Mutations in a minibinder against 6-carboxy-5,6,7,8-tetrahydropterin synthase

The target is 6-carboxy-5,6,7,8-tetrahydropterin synthase from Myxococcota.

Target sequence, possibly a single domain: MWEISQETCFAAAHQLRLAPGEGERLHGHNWRVKATVRASRLDDRGFVLDFNDLGRILRELVEPYEHVFLNEIAPYDDVNPSAENIARVVADALAAKIDDARVSVNRVELWENDTCAATYFRS

Starting binder: GLSDEELFELFLDTLSEEGREAVLDGTATDEEFFEYMSEFADKYPELMGNKAYVRSLFEQAEIYRAAQ

In silico complex, binder last:
């Protein structure tokens, strides 16, 4: 079993939907995103995937988040834009583009800052 | 309602002289810019219905700098 990872980042604001009078303030972060992909076999080149392909796909998935208020865009106009939900949404979207019989997205890690992170593991 | 330029001018009016300069010259970090936007939203809560204002303010700052 092998894993590879790639990282990217985006700057975005969010406002968590909590009880009235709570979480109503807009907050912004420089979010860091790390995706980890697994394979049980390497391809003919000896790769899980090309690192540049993984990085490009991940960048393209989060590019719509750059400099936005996440609450305004789908699916965060419906679900709370928590670090946990963002990690899941990105992981599922990445898997839709990457997963096949050999290769699967294992997890996405999302940092709000240097110390606060959420990880979503795909089943 | 306000145009993107009018919104940006109103936003700038909520800032200190130092904050305004930092937004206009591009030395404000994204974290600082977001804090300025949070303060703006506190002062003008009626504008929170404009869902695009975060992107608009970033874009207007870039337009200003490109015109210098």
């Amino acid at each position: 079993m092998w894993e590879i990872s790639q990282e990217t980042c985006f700057a975005a604001a969010h406002q968590l939907r909590l009880a009235p009078g709570e979480g109503e303030r807009l907050h912004g972060h420089n979010w860091r995103v790390k995706a980890t992909v697994r394979a049980s076999r390497l391809d003919d080149r000896g790769f899980v995937l090309d690192f540049n392909d993984l990085g490009r796909i991940l960048r393209e998935l989060v590019e719509p988040y750059e400099h936005v208020f996440l609450n305004e865009i789908a699916p965060y106009d419906d679900v709370n834009p928590s670090a946990e939900n963002i990690a899941r949404v990105v992981a599922d979207a990445l898997a839709a583009k990457i997963d096949d019989a050999r290769v699967s997205v294992n997890r996405v890690e999302l940092w709000e800052n240097d110390t606060c992170a959420a990880t979503y593991f795909r089943s | 309602g306000l145009s993107d330029e009018e919104l940006f001018e109103l936003f700038l009016d909520t800032l200190s002289e130092e904050g305004r300069e930092a937004v206009l010259d591009g030395t404000a970090t994204d974290e600082e810019f977001f804090e300025y936007m949070s303060e703006f939203a506190d002062k003008y809560p009626e504008l929170m219905g404009n869902k695009a204002y975060v992107r608009s303010l970033f874009e207007q700052a870039e337009i200003y700098r490109a015109a210098q």

Every structure and binding outcome here comes from computation rather than experiment.

The first design mutates the binder from E to D at position 39 and Y to L at position 53, and its predicted affinity is higher than the starting binder's. E39 only grazes target R25, whereas the shorter D39 forms a salt bridge with it. Position 53 trades a faint contact with target L26 for one with E72, and binder K51 loses its hold on E72. The salt bridge is a plausible source of the gain, though neither mutation is tested alone. Both carry forward into the reference, the best design so far.

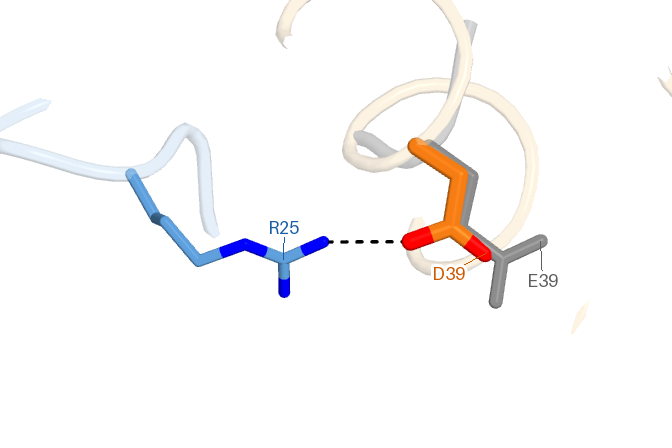
E to D at position 39 beside target R25, with the old side chain gray, the new one orange and the target blue. Here and below, any dashes link polar atoms that lie close in one sampled model; only those that persist from model to model count as bonds in the text.

With F to V at position 34 and A to G at position 52, the design underperforms the reference in silico. The ring of F34 covers target A11, A12, A13 and G28, while valine reaches only G28. Position 52 keeps its backbone hydrogen bond to target E72. The lost nonpolar coverage probably outweighs new packing by binder D30 and E31.

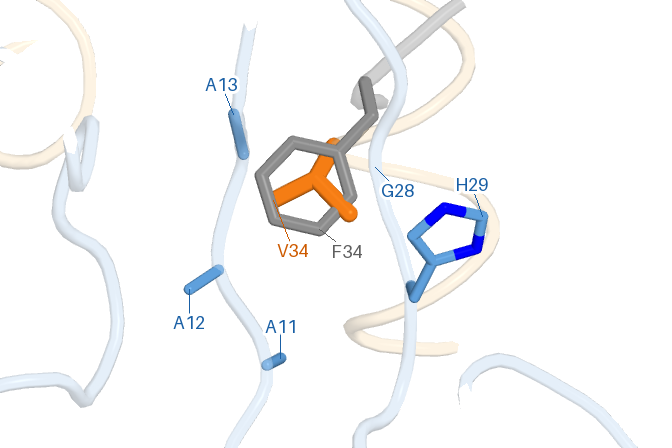
F to V at position 34, with target A11, A12, A13, G28 and H29.

Mutating E to Q at position 35 and K to Y at position 51 is predicted to be harmful. Glutamine is about the size of glutamate but uncharged, and the salt bridge to target R25 disappears. Tyrosine, like the lysine before it, merely brushes target E72. Binder D30 also loses its hydrogen bond to target H67, so either polar loss may contribute.

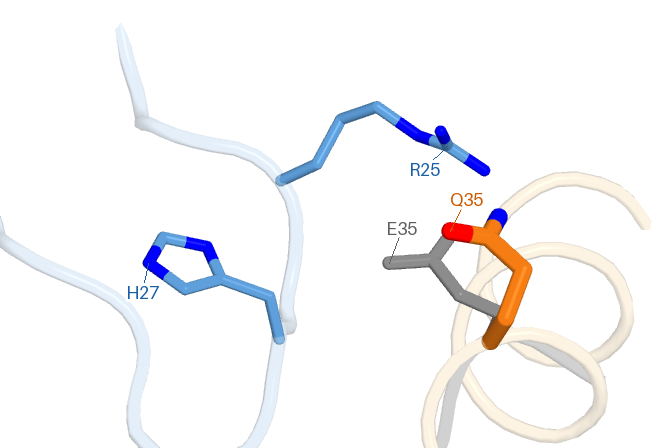
E to Q at position 35, with target R25 and H27.

A design with D to L at position 39 and F to L at position 58 is far less likely to bind, by the model. It removes an acid paired with target R25 and a ring resting against target H67. No reliable bound structure emerges, so what the leucines do is unknown.

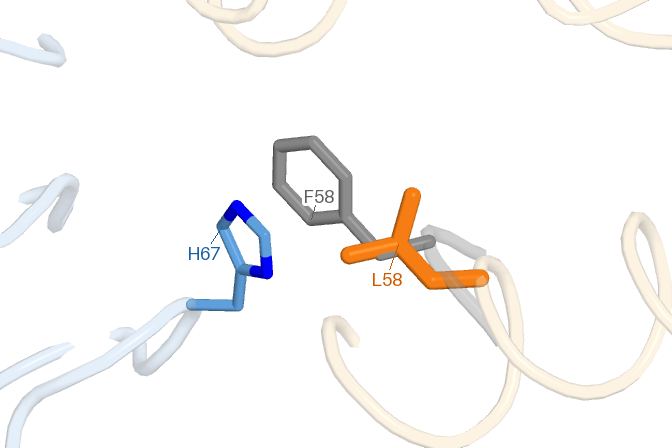
F to L at position 58, with target H67.

The next design combines D to M at position 30, S to D at position 38, D to K at position 39 and K to H at position 51, and predicted affinity is much lower. The binder cannot be placed with confidence. In the reference, D30 hydrogen bonds to target H67, and S38 to target R25 and the L26 backbone. Disturbing these bonds may hurt, as may a positive lysine where D39 meets the arginine.

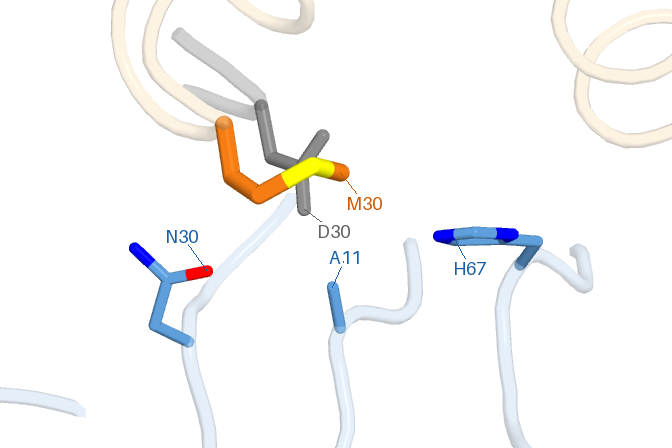
D to M at position 30, with target A11, N30 and H67.

Together, D to E at position 30, E to V at position 31, A to E at position 52 and L to K at position 53 underperform in silico. Positions 30 and 52 keep their contacts, V31 gains packing against target H29, and binder K51 regains target E72. However, K53 finds no stable partner and binder M48 leaves target F69. These mixed changes do not clearly explain the result.

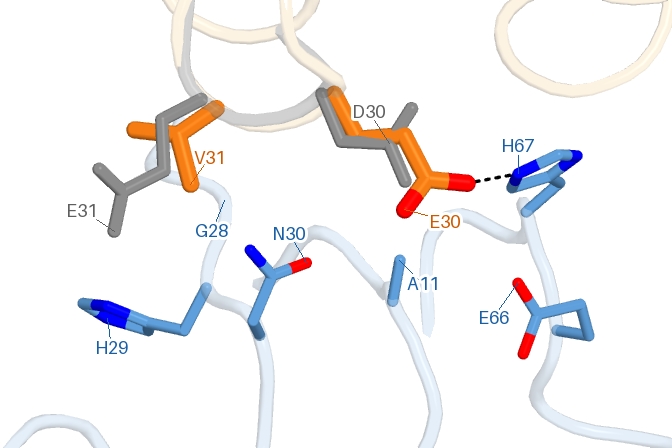
D to E at position 30 and E to V at position 31, with target A11, G28, H29, N30, E66 and H67.

Changing D to G at position 39 and F to M at position 58 is predicted to be very harmful. Glycine cannot form a salt bridge with target R25 and tends to loosen helices, while methionine offers target H67 no flat ring. Either could matter, but the modelled complex is too uncertain to tell.

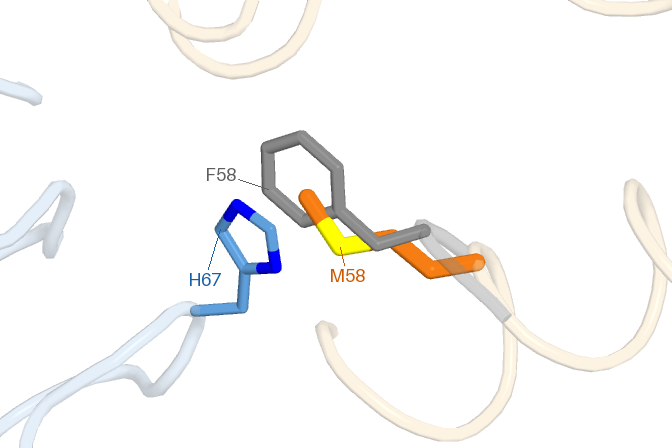
F to M at position 58, with target H67.

With E to K at positions 31 and 35, R to Q at position 55 and F to Y at position 58, predicted affinity is far lower. K31 remains marginal at target N30, and Y58 still lies against target H67, but position 55 loses its backbone hydrogen bond to that histidine. K35 gives up the salt bridge to target R25 and may be repelled by it, which makes the charge reversal a reasonable suspect.

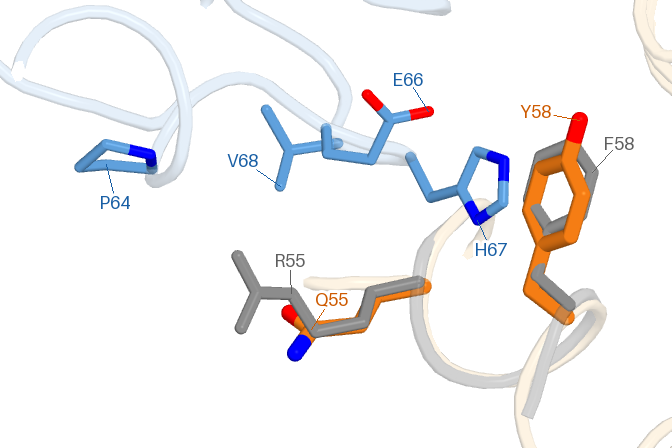
R to Q at position 55 and F to Y at position 58, with target P64, E66, H67 and V68.

Pairing D to E at position 42 with R to Q at position 55 is predicted to be harmless but brings no clear gain, so the reference stands. The longer acid preserves the salt bridge to target R25, while Q55 again lacks the bond to target H67. This suggests that Q55 alone does not account for the previous design's large drop.

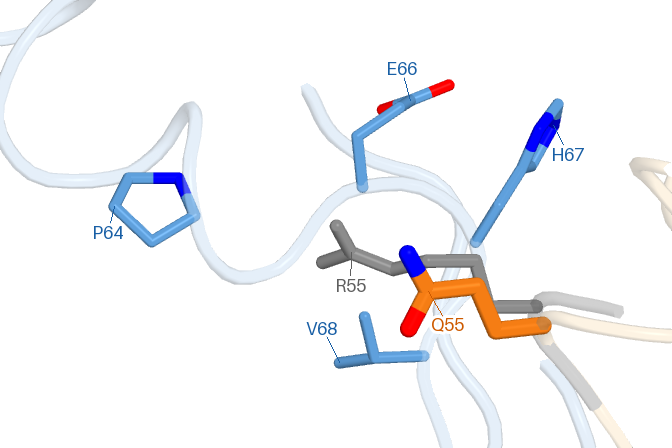
R to Q at position 55, with target P64, E66, H67 and V68.

The combination of S to D at position 38, D to A at position 39, L to F at position 53 and F to A at position 58 greatly underperforms in silico. No trustworthy binding arrangement is found. The alanines strip away groups that engage target R25 and H67, and aspartate cannot donate a hydrogen bond as the serine hydroxyl can, so several causes are possible.

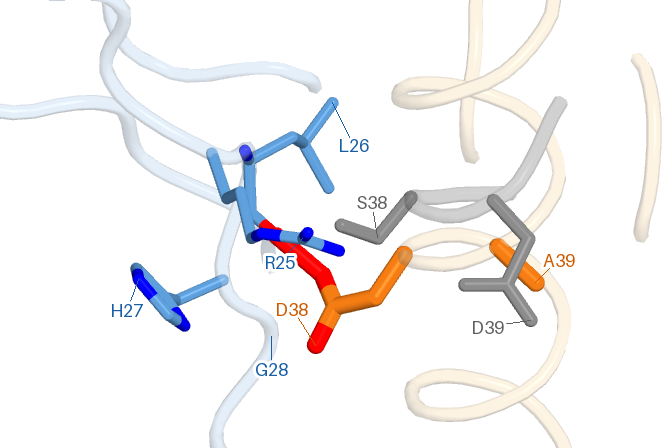
S to D at position 38 and D to A at position 39, with target R25, L26, H27 and G28.

A design carrying T to S at position 27, S to G at position 38, D to E at position 42 and A to G at position 52 is more likely to bind, by the model. G38 gives up target L26 but hydrogen bonds to R25 through its backbone, and E42 now lies against that arginine as well as pairing with its charge. Since E42 brought no gain alongside Q55, it may benefit here from room left by glycine. S27 makes no lasting target contact, G52 keeps the bond to target E72, and binder K51 settles against E72. This design becomes the reference.

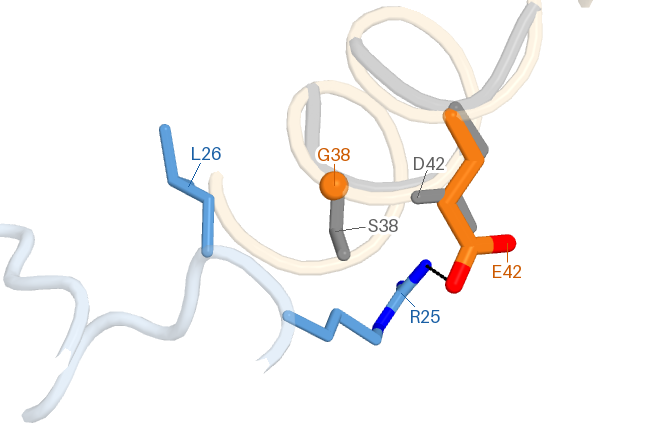
S to G at position 38 and D to E at position 42, with target R25 and L26.

Mutations of E to F at position 35, E to K at position 42, K to I at position 51 and L to F at position 53 lower the predicted affinity. Target R25 loses its salt bridges to positions 35 and 42 and its hydrogen bond to G38. F35 leans on the arginine, I51 stays against target E72, and F53 reaches target L26 and F69. The added nonpolar contact apparently cannot replace charge pairing.

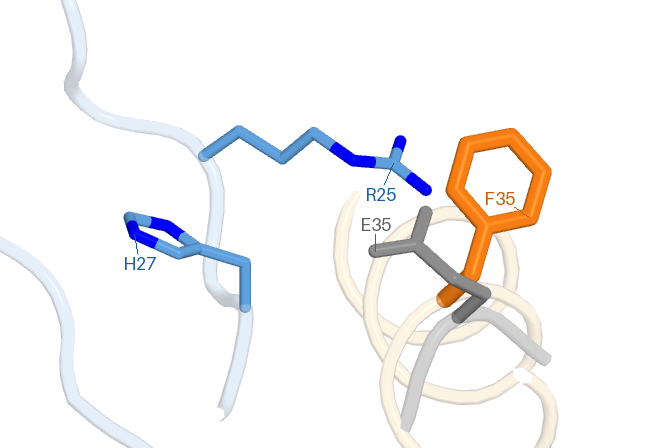
E to F at position 35, with target R25 and H27.

Introducing G to A at position 38, E to D at position 42, M to A at position 48 and N to E at position 50 is predicted to be harmful. A38 contacts target R25 and L26, while D42 keeps its salt bridge but no longer packs along the arginine. A48 falls short of target F69, and E50 puts a negative charge near target E72. Lost packing and charge repulsion could both contribute.

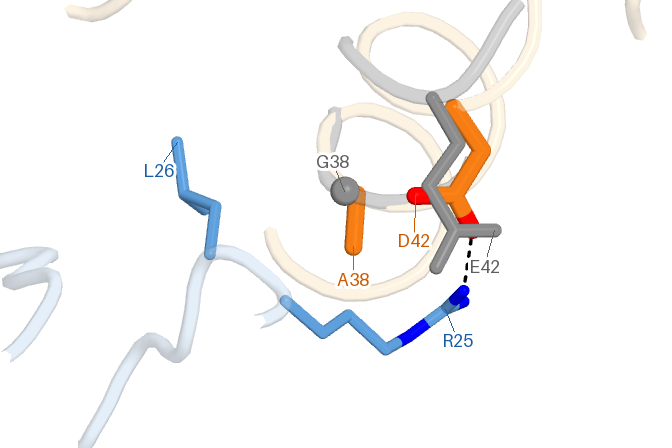
G to A at position 38 and E to D at position 42, with target R25 and L26.

With E to S at position 31, E to Q at positions 35 and 42, and K to R at position 51, the design is less likely to bind, by the model. S31 gains a hydrogen bond to target N30, and R51 to the backbone of target E72. Both glutamines, however, only skim target R25, suggesting that this site needs negative charge and that polarity is not enough.

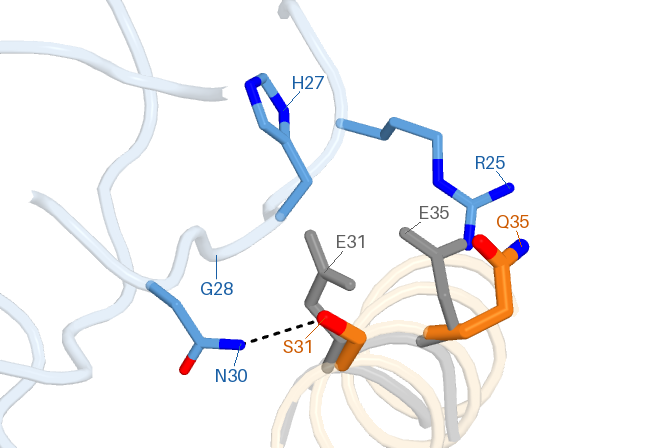
E to Q at position 35 and E to S at position 31, with target R25, H27, G28 and N30.

Another design makes E to Q at position 31, E to R at position 35, G to N at position 38 and R to K at position 55, and it underperforms in silico. Positions 31 and 55 remain peripheral. N38 reaches target L26 but loses the backbone bond to R25, and binder R35 has no consistent partner. A weaker hold on the target arginine is again the likely cause.

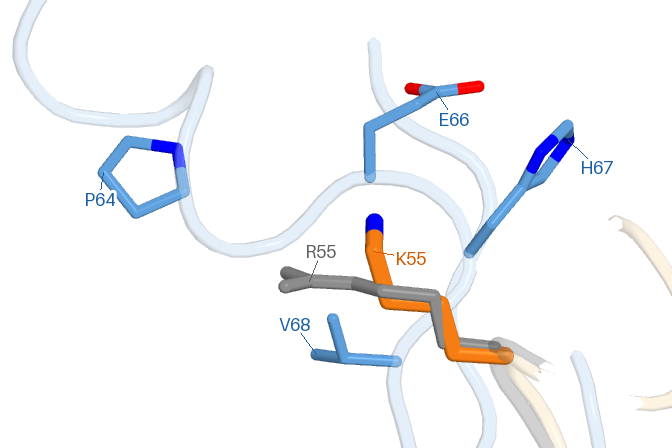
R to K at position 55, with target P64, E66, H67 and V68.

Changing E to L at position 31 and M to I at position 37 is predicted to be helpful. Where glutamate scarcely meets target N30, leucine fits against both H29 and N30. Position 37 stays at the fringe of target L26. The contacts point to the leucine, although isoleucine could contribute within the binder. Both mutations join the reference.

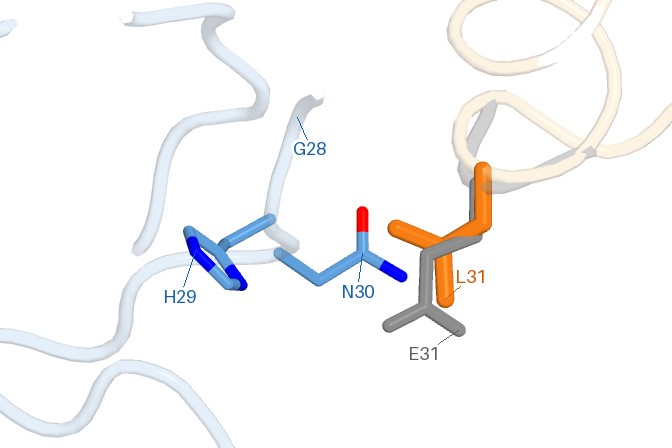
E to L at position 31, with target G28, H29 and N30.

After F to Q at position 34, E to M at position 35, M to T at position 48 and N to M at position 50, predicted affinity is much lower. The binder's placement becomes uncertain. Positions 48 and 50 have only glancing contacts in the reference, so the likelier losses are the ring covering target A11 to A13 and the acid paired with target R25.

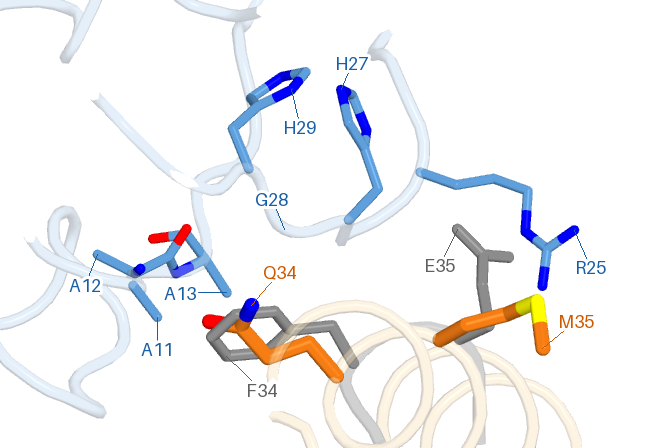
F to Q at position 34 and E to M at position 35, with target A11, A12, A13, R25, H27, G28 and H29.

The best design overall is the reference carrying S27, L31, I37, G38, D39, E42, G52 and L53. It far outperforms the starting binder in silico, and its interface is predicted with confidence.

Its sequence: GLSDEELFELFLDTLSEEGREAVLDGSATDLEFFEYIGDFAEKYPELMGNKGLVRSLFEQAEIYRAAQ

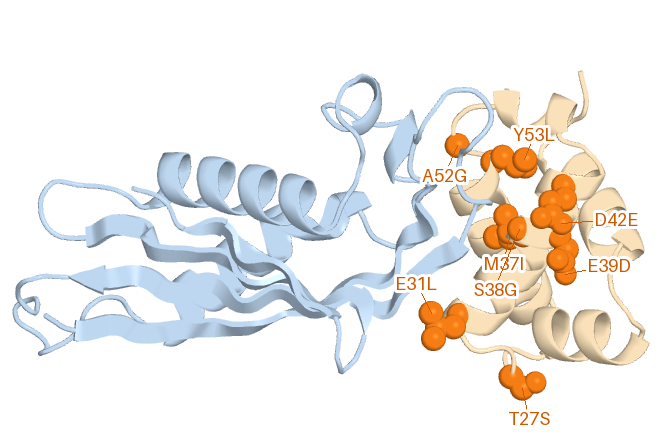
The whole final complex, with the target pale blue, the binder pale orange and side chains that differ from the start as orange spheres.

The predictions favor a binder whose third helix surrounds target R25 with acids: E35, D39 and E42, accompanied by a small G38. On the same helix they favor an aromatic F34 over target A11 to A13 and G28, a nonpolar L31 against target H29 and N30, and an acid at position 30 that hydrogen bonds to target H67. Further along the binder, K51 and the backbone of position 52 hold target E72, nonpolar V54 meets target F69, and the R55 backbone and F58 ring engage target H67.

Because mutations come in groups, these individual preferences are inferences. The predictions argue against neutralizing or reversing the acids around target R25, shrinking F34, or replacing F58, and extra contacts elsewhere do not rescue designs that give up those salt bridges.